User: The target is the type II toxin-antitoxin system HicB family antitoxin from Schaedlerella arabinosiphila.

Target sequence: MDAKYEVVIWWSKEDDCYLAEVPELPGCIADGESLPEVAAAIEEEIKLWIDVNKKRGIVIPEPKGRLMYA

Starting nanobody, numbered sequentially along its chain: QVQLQESGGGLVQAGGSLKLSCTASGLTISDNLMGWFRQIARKKREFVASIRGDTGDTNYLDSVKGRFIISRDDAKNTLYLQMNSLKPEDTAVYYCAARVLTAARLTRVTADYWGQGTQVTVSS

Here is the predicted structure of the unmutated complex.
Amino acid sequence: MDAKYEVVIWWSKEDDCYLAEVPELPGCIADGESLPEVAAAIEEEIKLWIDVNKKRGIVIPEPKGRLMYA
Amino acid sequence: QVQLQESGGGLVQAGGSLKLSCTASGLTISDNLMGWFRQIARKKREFVASIRGDTGDTNYLDSVKGRFIISRDDAKNTLYLQMNSLKPEDTAVYYCAARVLTAARLTRVTADYWGQGTQVTVSS
């Protein structure tokens, strides 16, 4: 399943790597050494996040698009 | 206020054993994804082991599998790391860390809370 969620990617000087997070999925974060690497990592992290949280009985948030959280 | 306090570090001969403790206040270990990291000077903190508070599922760094055992005592709100068959390469400052259970993994960049660290030195 391709990512349907908005993803935020930035370079972290503190961690010396790219970070990616999915604001709609609290705690869904990945890192990578390059933009392609972190993009692949966050796609995999989304899958893991969903699997873990379904097993915890959490209703998985639907993707709402940019700026829907105001 | 959340505090994580490690103890049990020290000097040990290669092949020996050590048991680390991490006592938590301000959070409940069974409500969190808990784990251990280690750091050698001038290197990034390295994941060692984690345990999920809700399921008890564990994960280990490949190089410590079979030698290290993560566990917890919920009544004492304390996380443990039993380290057996220690090698000089295991010498590091060991840190306790905590992460919200909605996270799939505990990583050096995602931990919400850190302890102060305890030194483990393994001599040849």

Reply: All structures and binding changes here are computational predictions, not measurements.

User: In the binder's CDR3 loop, Val109 rests against target Asp15, Leu19 and Asp31. What does V109I do?

Reply: Predicted affinity is essentially unchanged, so the starting design remains the baseline. Isoleucine keeps both target aspartates but loses Leu19; its extra carbon apparently adds nothing useful.

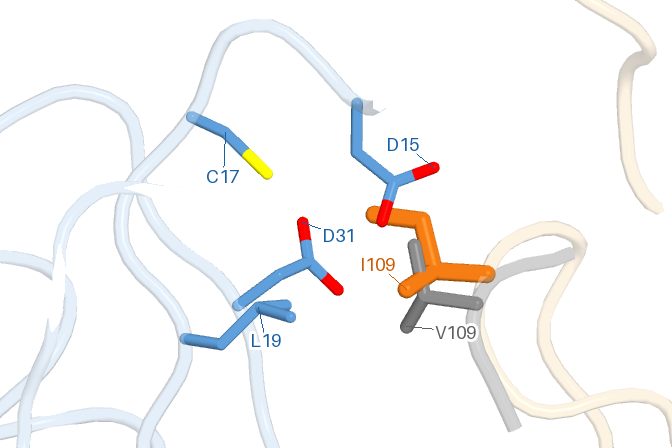
V109I, with the old side chain gray, the new one orange, and target Asp15, Cys17, Leu19 and Asp31 blue. In every panel, a dashed line is a polar contact in that particular model; the discussion ignores those that don't recur across predictions.

User: CDR3's Arg105 forms a salt bridge with target Glu45 and leans on Leu48. What about R105T?

Reply: It comes out ahead in the prediction and becomes the baseline. Threonine sits against target Glu45 and hydrogen-bonds to it, suggesting that a short polar group fits better here. Elsewhere, binder Lys44 gains a salt bridge to target Glu33, while binder Thr102 loses its hydrogen bond to the target's Pro26 backbone.

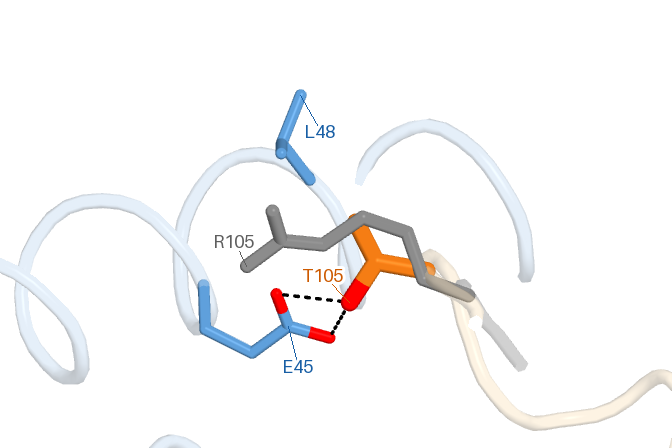
R105T beside target Glu45 and Leu48.

User: Thr102 in CDR3 makes backbone hydrogen bonds to target Trp49 and Asn53. How does T102L fare?

Reply: It scores below the baseline. Leucine loses both bonds and only grazes target Val52 and Arg56. The loop gains polar contacts with target Glu45, but binder Asp54 loses its salt bridge to target Arg56. The larger side chain probably shifts the binder.

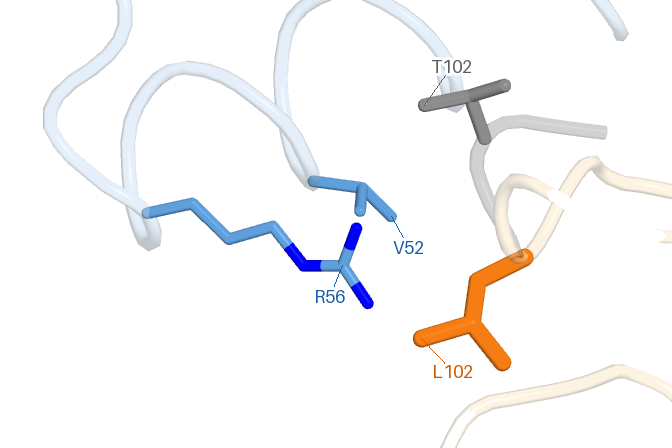
T102L near target Val52 and Arg56, with the old binder superimposed on the new pose.

User: Its neighbor Leu101 just brushes target Val52 and Arg56. What happens with L101V?

Reply: Predicted affinity falls. Valine brushes the same residues, and contacts appear with target Glu45 and Asp31, but binder Thr102 loses both backbone hydrogen bonds. Leucine may help position that stretch of loop.

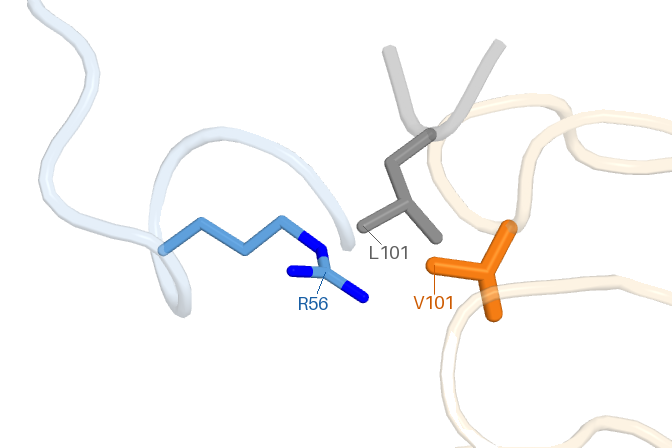
L101V next to target Arg56.

User: And L101Q, replacing that same lightly touching leucine?

Reply: This is expected to be a weaker binder. Glutamine skims target Pro26, Gly27, Trp49 and Asn53. Despite new polar contacts elsewhere, binder Thr102 loses its bond to target Asn53, and binder Asp54 its bridge to target Arg56, again suggesting a displaced loop.

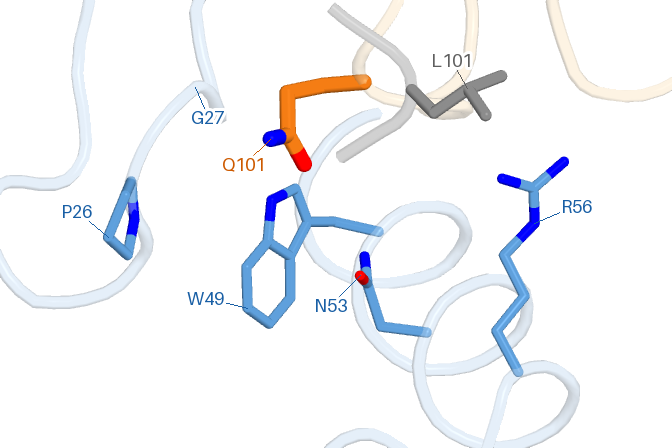
L101Q among target Pro26, Gly27, Trp49, Asn53 and Arg56.

User: Binder Thr105 touches and hydrogen-bonds to target Glu45. What does T105V show?

Reply: It comes out behind in the prediction. No reliable bound arrangement emerges, so its contacts are unknown. Valine has nearly threonine's shape but no hydroxyl, which suggests that the hydrogen bond matters.

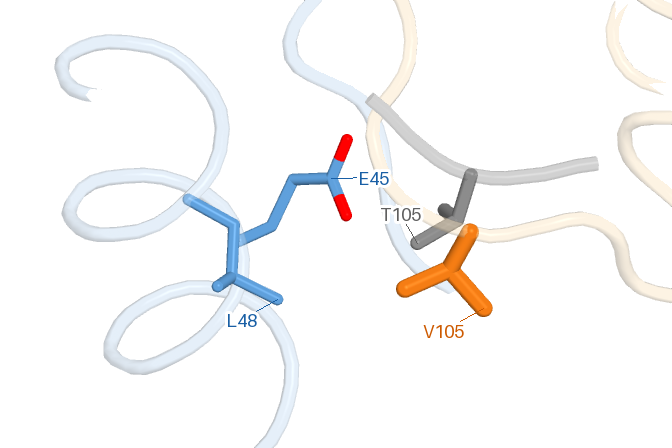
T105V with target Glu45 and Leu48.

User: Val100 in CDR3 has no consistent contact with the target. Does V100G change anything?

Reply: Predicted affinity rises, and the mutation joins R105T in the baseline. Glycine makes no lasting contact either, but binder Thr102 now nestles against target Trp49. Added backbone freedom may let the loop settle.

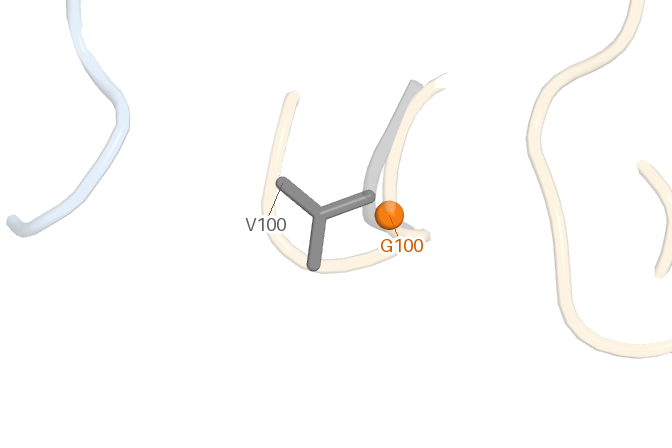
V100G, with no target residue close enough to draw.

User: In this baseline, CDR3's Arg108 lightly touches target Asp15 and Cys17. How about R108Y?

Reply: The variant scores below the baseline. Tyrosine keeps only a faint contact with target Asp15. Losing a positive charge beside an acidic patch is a plausible cause.

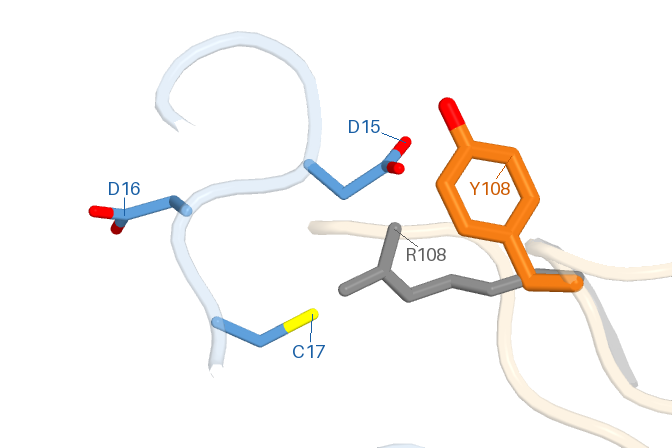
R108Y beside target Asp15, Asp16 and Cys17.

User: Binder Val109 still lies against target Asp15, Leu19 and Asp31. What does V109R do?

Reply: Predicted affinity falls sharply. Arginine keeps those contacts, reaches target Cys17 and forms a salt bridge with target Asp31. However, binder Lys44 loses its bridge to target Glu33, and binder Thr102 its packing against target Trp49. Accommodating the bulk probably costs more than the new charge pair returns.

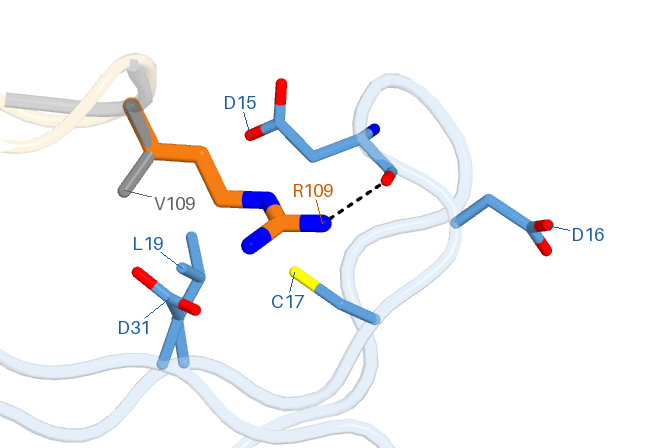
V109R among target Asp15, Asp16, Cys17, Leu19 and Asp31.

User: What about R108I, at the binder arginine that grazes target Asp15 and Cys17?

Reply: It is expected to be a weaker binder. Isoleucine has no persistent target contact, and binder Lys44 loses its hydrogen bond to the target's Asp16 backbone. A hydrophobic group seems to offer this acidic region little.

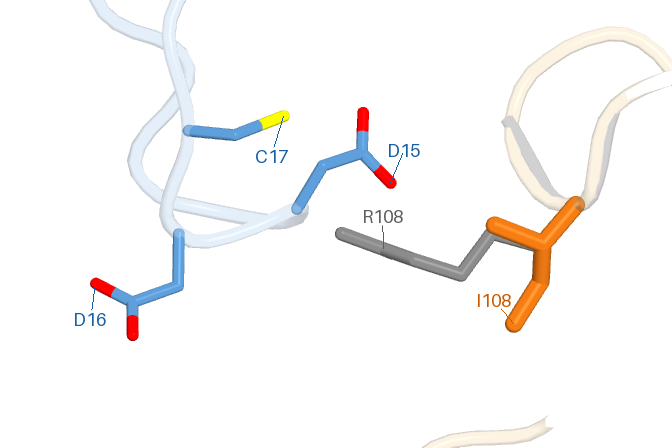
R108I near target Asp15, Asp16 and Cys17.

User: Binder Thr102 now presses against target Trp49, with backbone bonds to it and to Asn53. And T102V?

Reply: It scores about level with the baseline, which keeps threonine. Valine preserves all those contacts, so shape appears to matter more than the hydroxyl in this design.

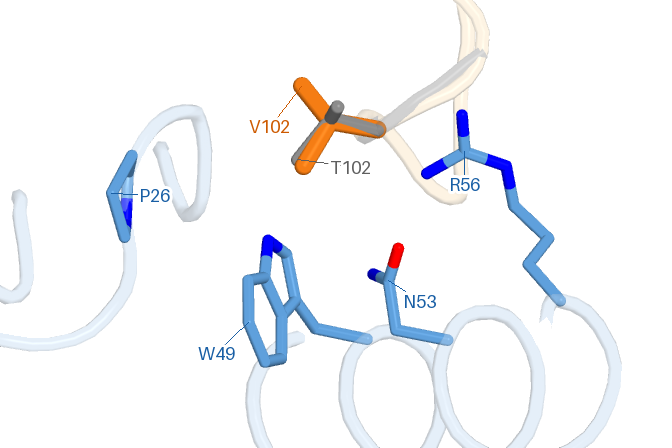
T102V with target Pro26, Trp49, Asn53 and Arg56.

User: In CDR2, Arg52 sits near target Arg56, another positive charge. How does R52N fare?

Reply: It comes out far behind in the prediction. Asparagine removes the like-charge pairing but finds no stable contact, and binder Thr102 loses both its bond and its packing with target Trp49. The arginine may support the binding geometry despite the apparent repulsion.

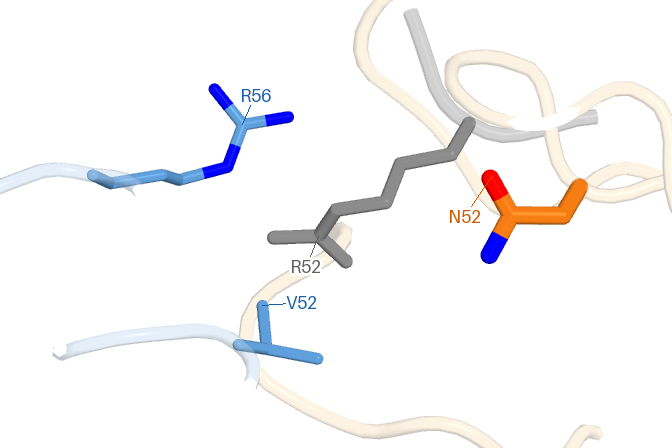
R52N near target Val52 and Arg56.

User: Binder Leu101 now skims target Val52, Asn53 and Arg56. What happens with L101E?

Reply: Predicted affinity falls steeply. The binder cannot be placed reliably, so there is no evidence that glutamate pairs with target Arg56. Taken with valine and glutamine, this suggests that both leucine's shape and its nonpolar character matter.

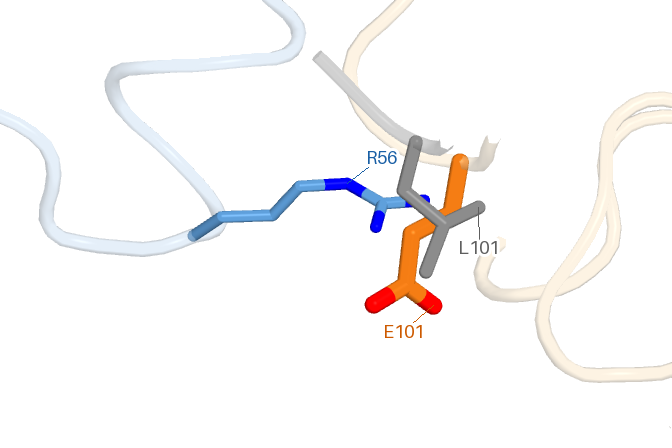
L101E beside target Arg56.

User: And V109L, at the binder valine resting on target Asp15, Leu19 and Asp31?

Reply: That scores far below the baseline. Leucine touches the same residues, and binder Arg108 even gains a salt bridge to target Asp31, so the contacts do not explain the drop. The site may prefer branching next to the backbone, which valine and isoleucine share.

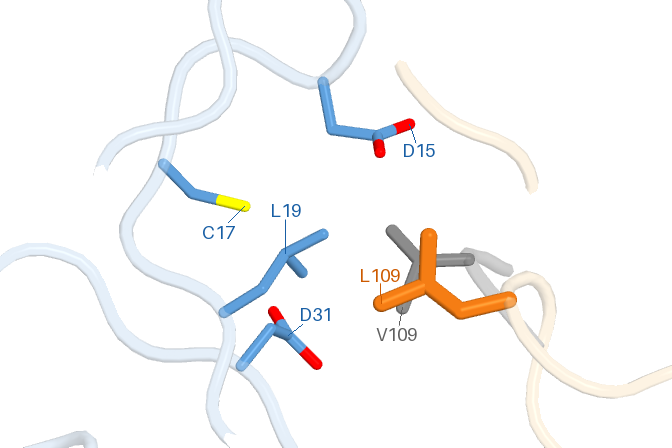
V109L among target Asp15, Cys17, Leu19 and Asp31.

User: Ala103 in CDR3 makes glancing contact with target Gly27 and Val52. What does A103G do?

Reply: It is expected to be a stronger binder, and the baseline becomes R105T+V100G+A103G. Glycine only brushes target Gly27, but binder Thr102 gains a hydrogen bond to target Arg56, and binder Thr105 trades packing against target Glu45 for a backbone bond to it. Flexibility probably helps these neighbors align.

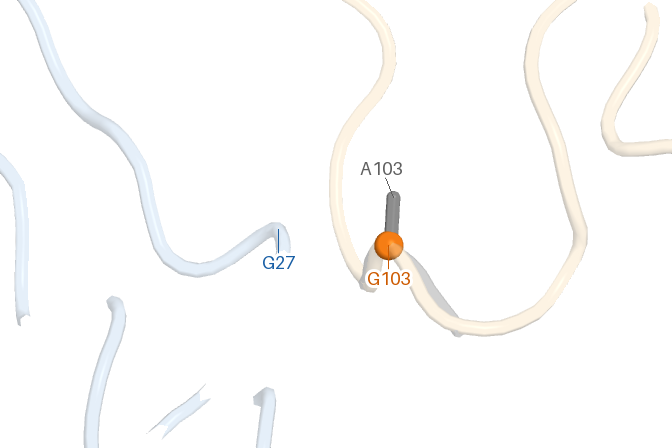
A103G next to target Gly27.

User: Binder Thr102 thus bonds to target Trp49, Asn53 and Arg56 while resting against the tryptophan. What about T102Y?

Reply: Predicted affinity falls. Tyrosine retains the backbone bonds but loses the packing against target Trp49 and the bond to Arg56. Like leucine, it seems too large.

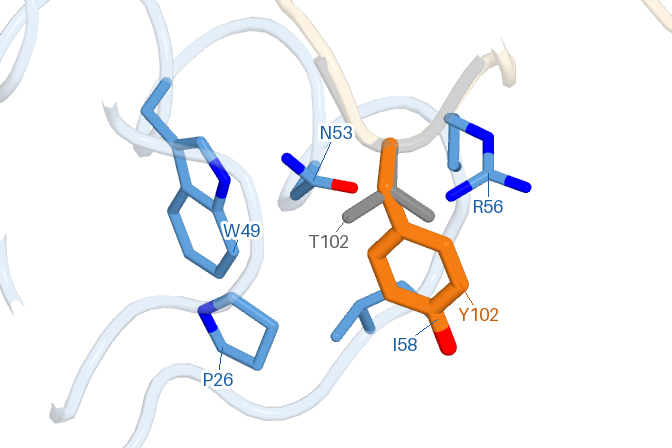
T102Y among target Pro26, Trp49, Asn53, Arg56 and Ile58.

User: Binder Arg108 now hydrogen-bonds to the target's Asp15 backbone. How does the R108N trial go?

Reply: It comes out behind in the prediction. Asparagine holds no regular contact, and binder Lys44 loses its salt bridges to target Asp16 and Glu33, although binder Asp54 gains one to target Arg56. Arginine's reach and charge probably help secure this edge.

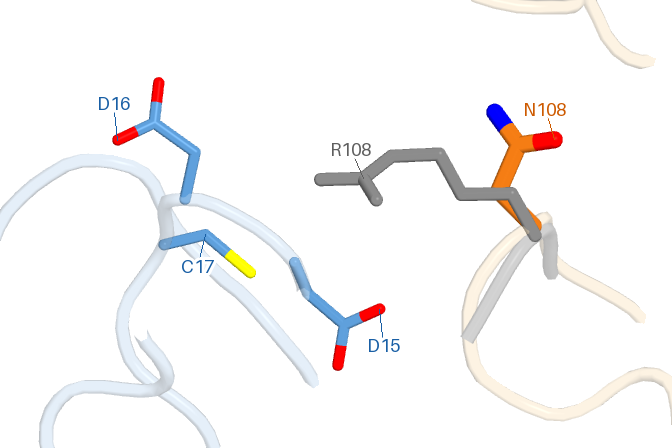
R108N beside target Asp15, Asp16 and Cys17.

User: CDR3's Ala104 is tucked against target Leu48 and Val52. What does A104E do?

Reply: It is expected to be a much weaker binder, and no dependable pose emerges. A larger, charged side chain probably cannot fit against this hydrophobic helix surface, especially near target Glu45.

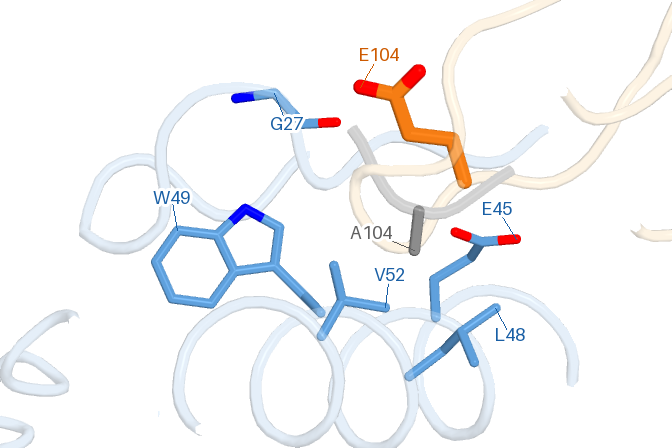
A104E with target Gly27, Glu45, Leu48, Trp49 and Val52.

User: Which design is best overall?

Reply: R105T+V100G+A103G, which scores far above the starting nanobody and has a confidently predicted interface.

Its sequence: QVQLQESGGGLVQAGGSLKLSCTASGLTISDNLMGWFRQIARKKREFVASIRGDTGDTNYLDSVKGRFIISRDDAKNTLYLQMNSLKPEDTAVYYCAARGLTGATLTRVTADYWGQGTQVTVSS

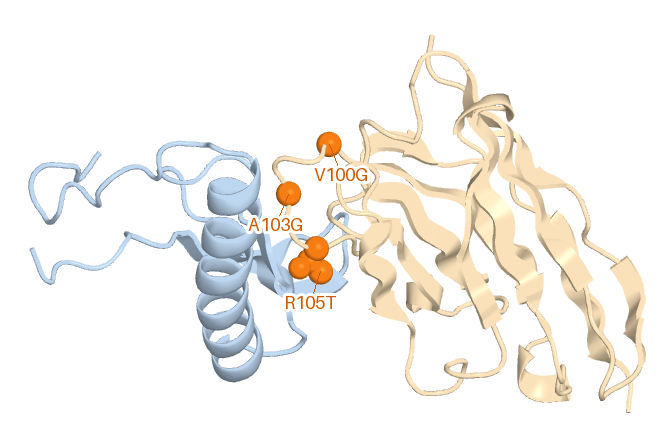
The whole final complex, with the target pale blue, the binder pale orange and the side chains changed by R105T+V100G+A103G as orange spheres.

User: What does this target want from a binder?

Reply: The predictions favor a CDR3 with small residues facing the target helix. Binder position 102 suits compact threonine or valine, with its backbone bonded to target Trp49 and Asn53. Alanine at 104 fits target Leu48 and Val52, and threonine at 105 offers a hydroxyl to target Glu45. Glycines at 100 and 103 and leucine at 101 appear to help arrange these contacts.

Along the target's strands, the predictions favor valine or isoleucine at binder position 109, with binder Thr110 against target Ile29. Long, positive side chains, at binder Arg108 and framework Lys44, meet the acidic target residues Asp15, Asp16 and Glu33. Binder Arg99 bonds to the target's Gly27 backbone, though like Lys44 and Thr110 it is never varied. Binder Arg52, which rests against target Val52, is worth keeping despite the like charge nearby.

The changes to avoid in the binder are bulk at 102, leucine or arginine at 109, glutamate at 101 or 104, valine at 105 and uncharged replacements at 108. Across these trials, the fit of the loop appears to count for more than an added salt bridge.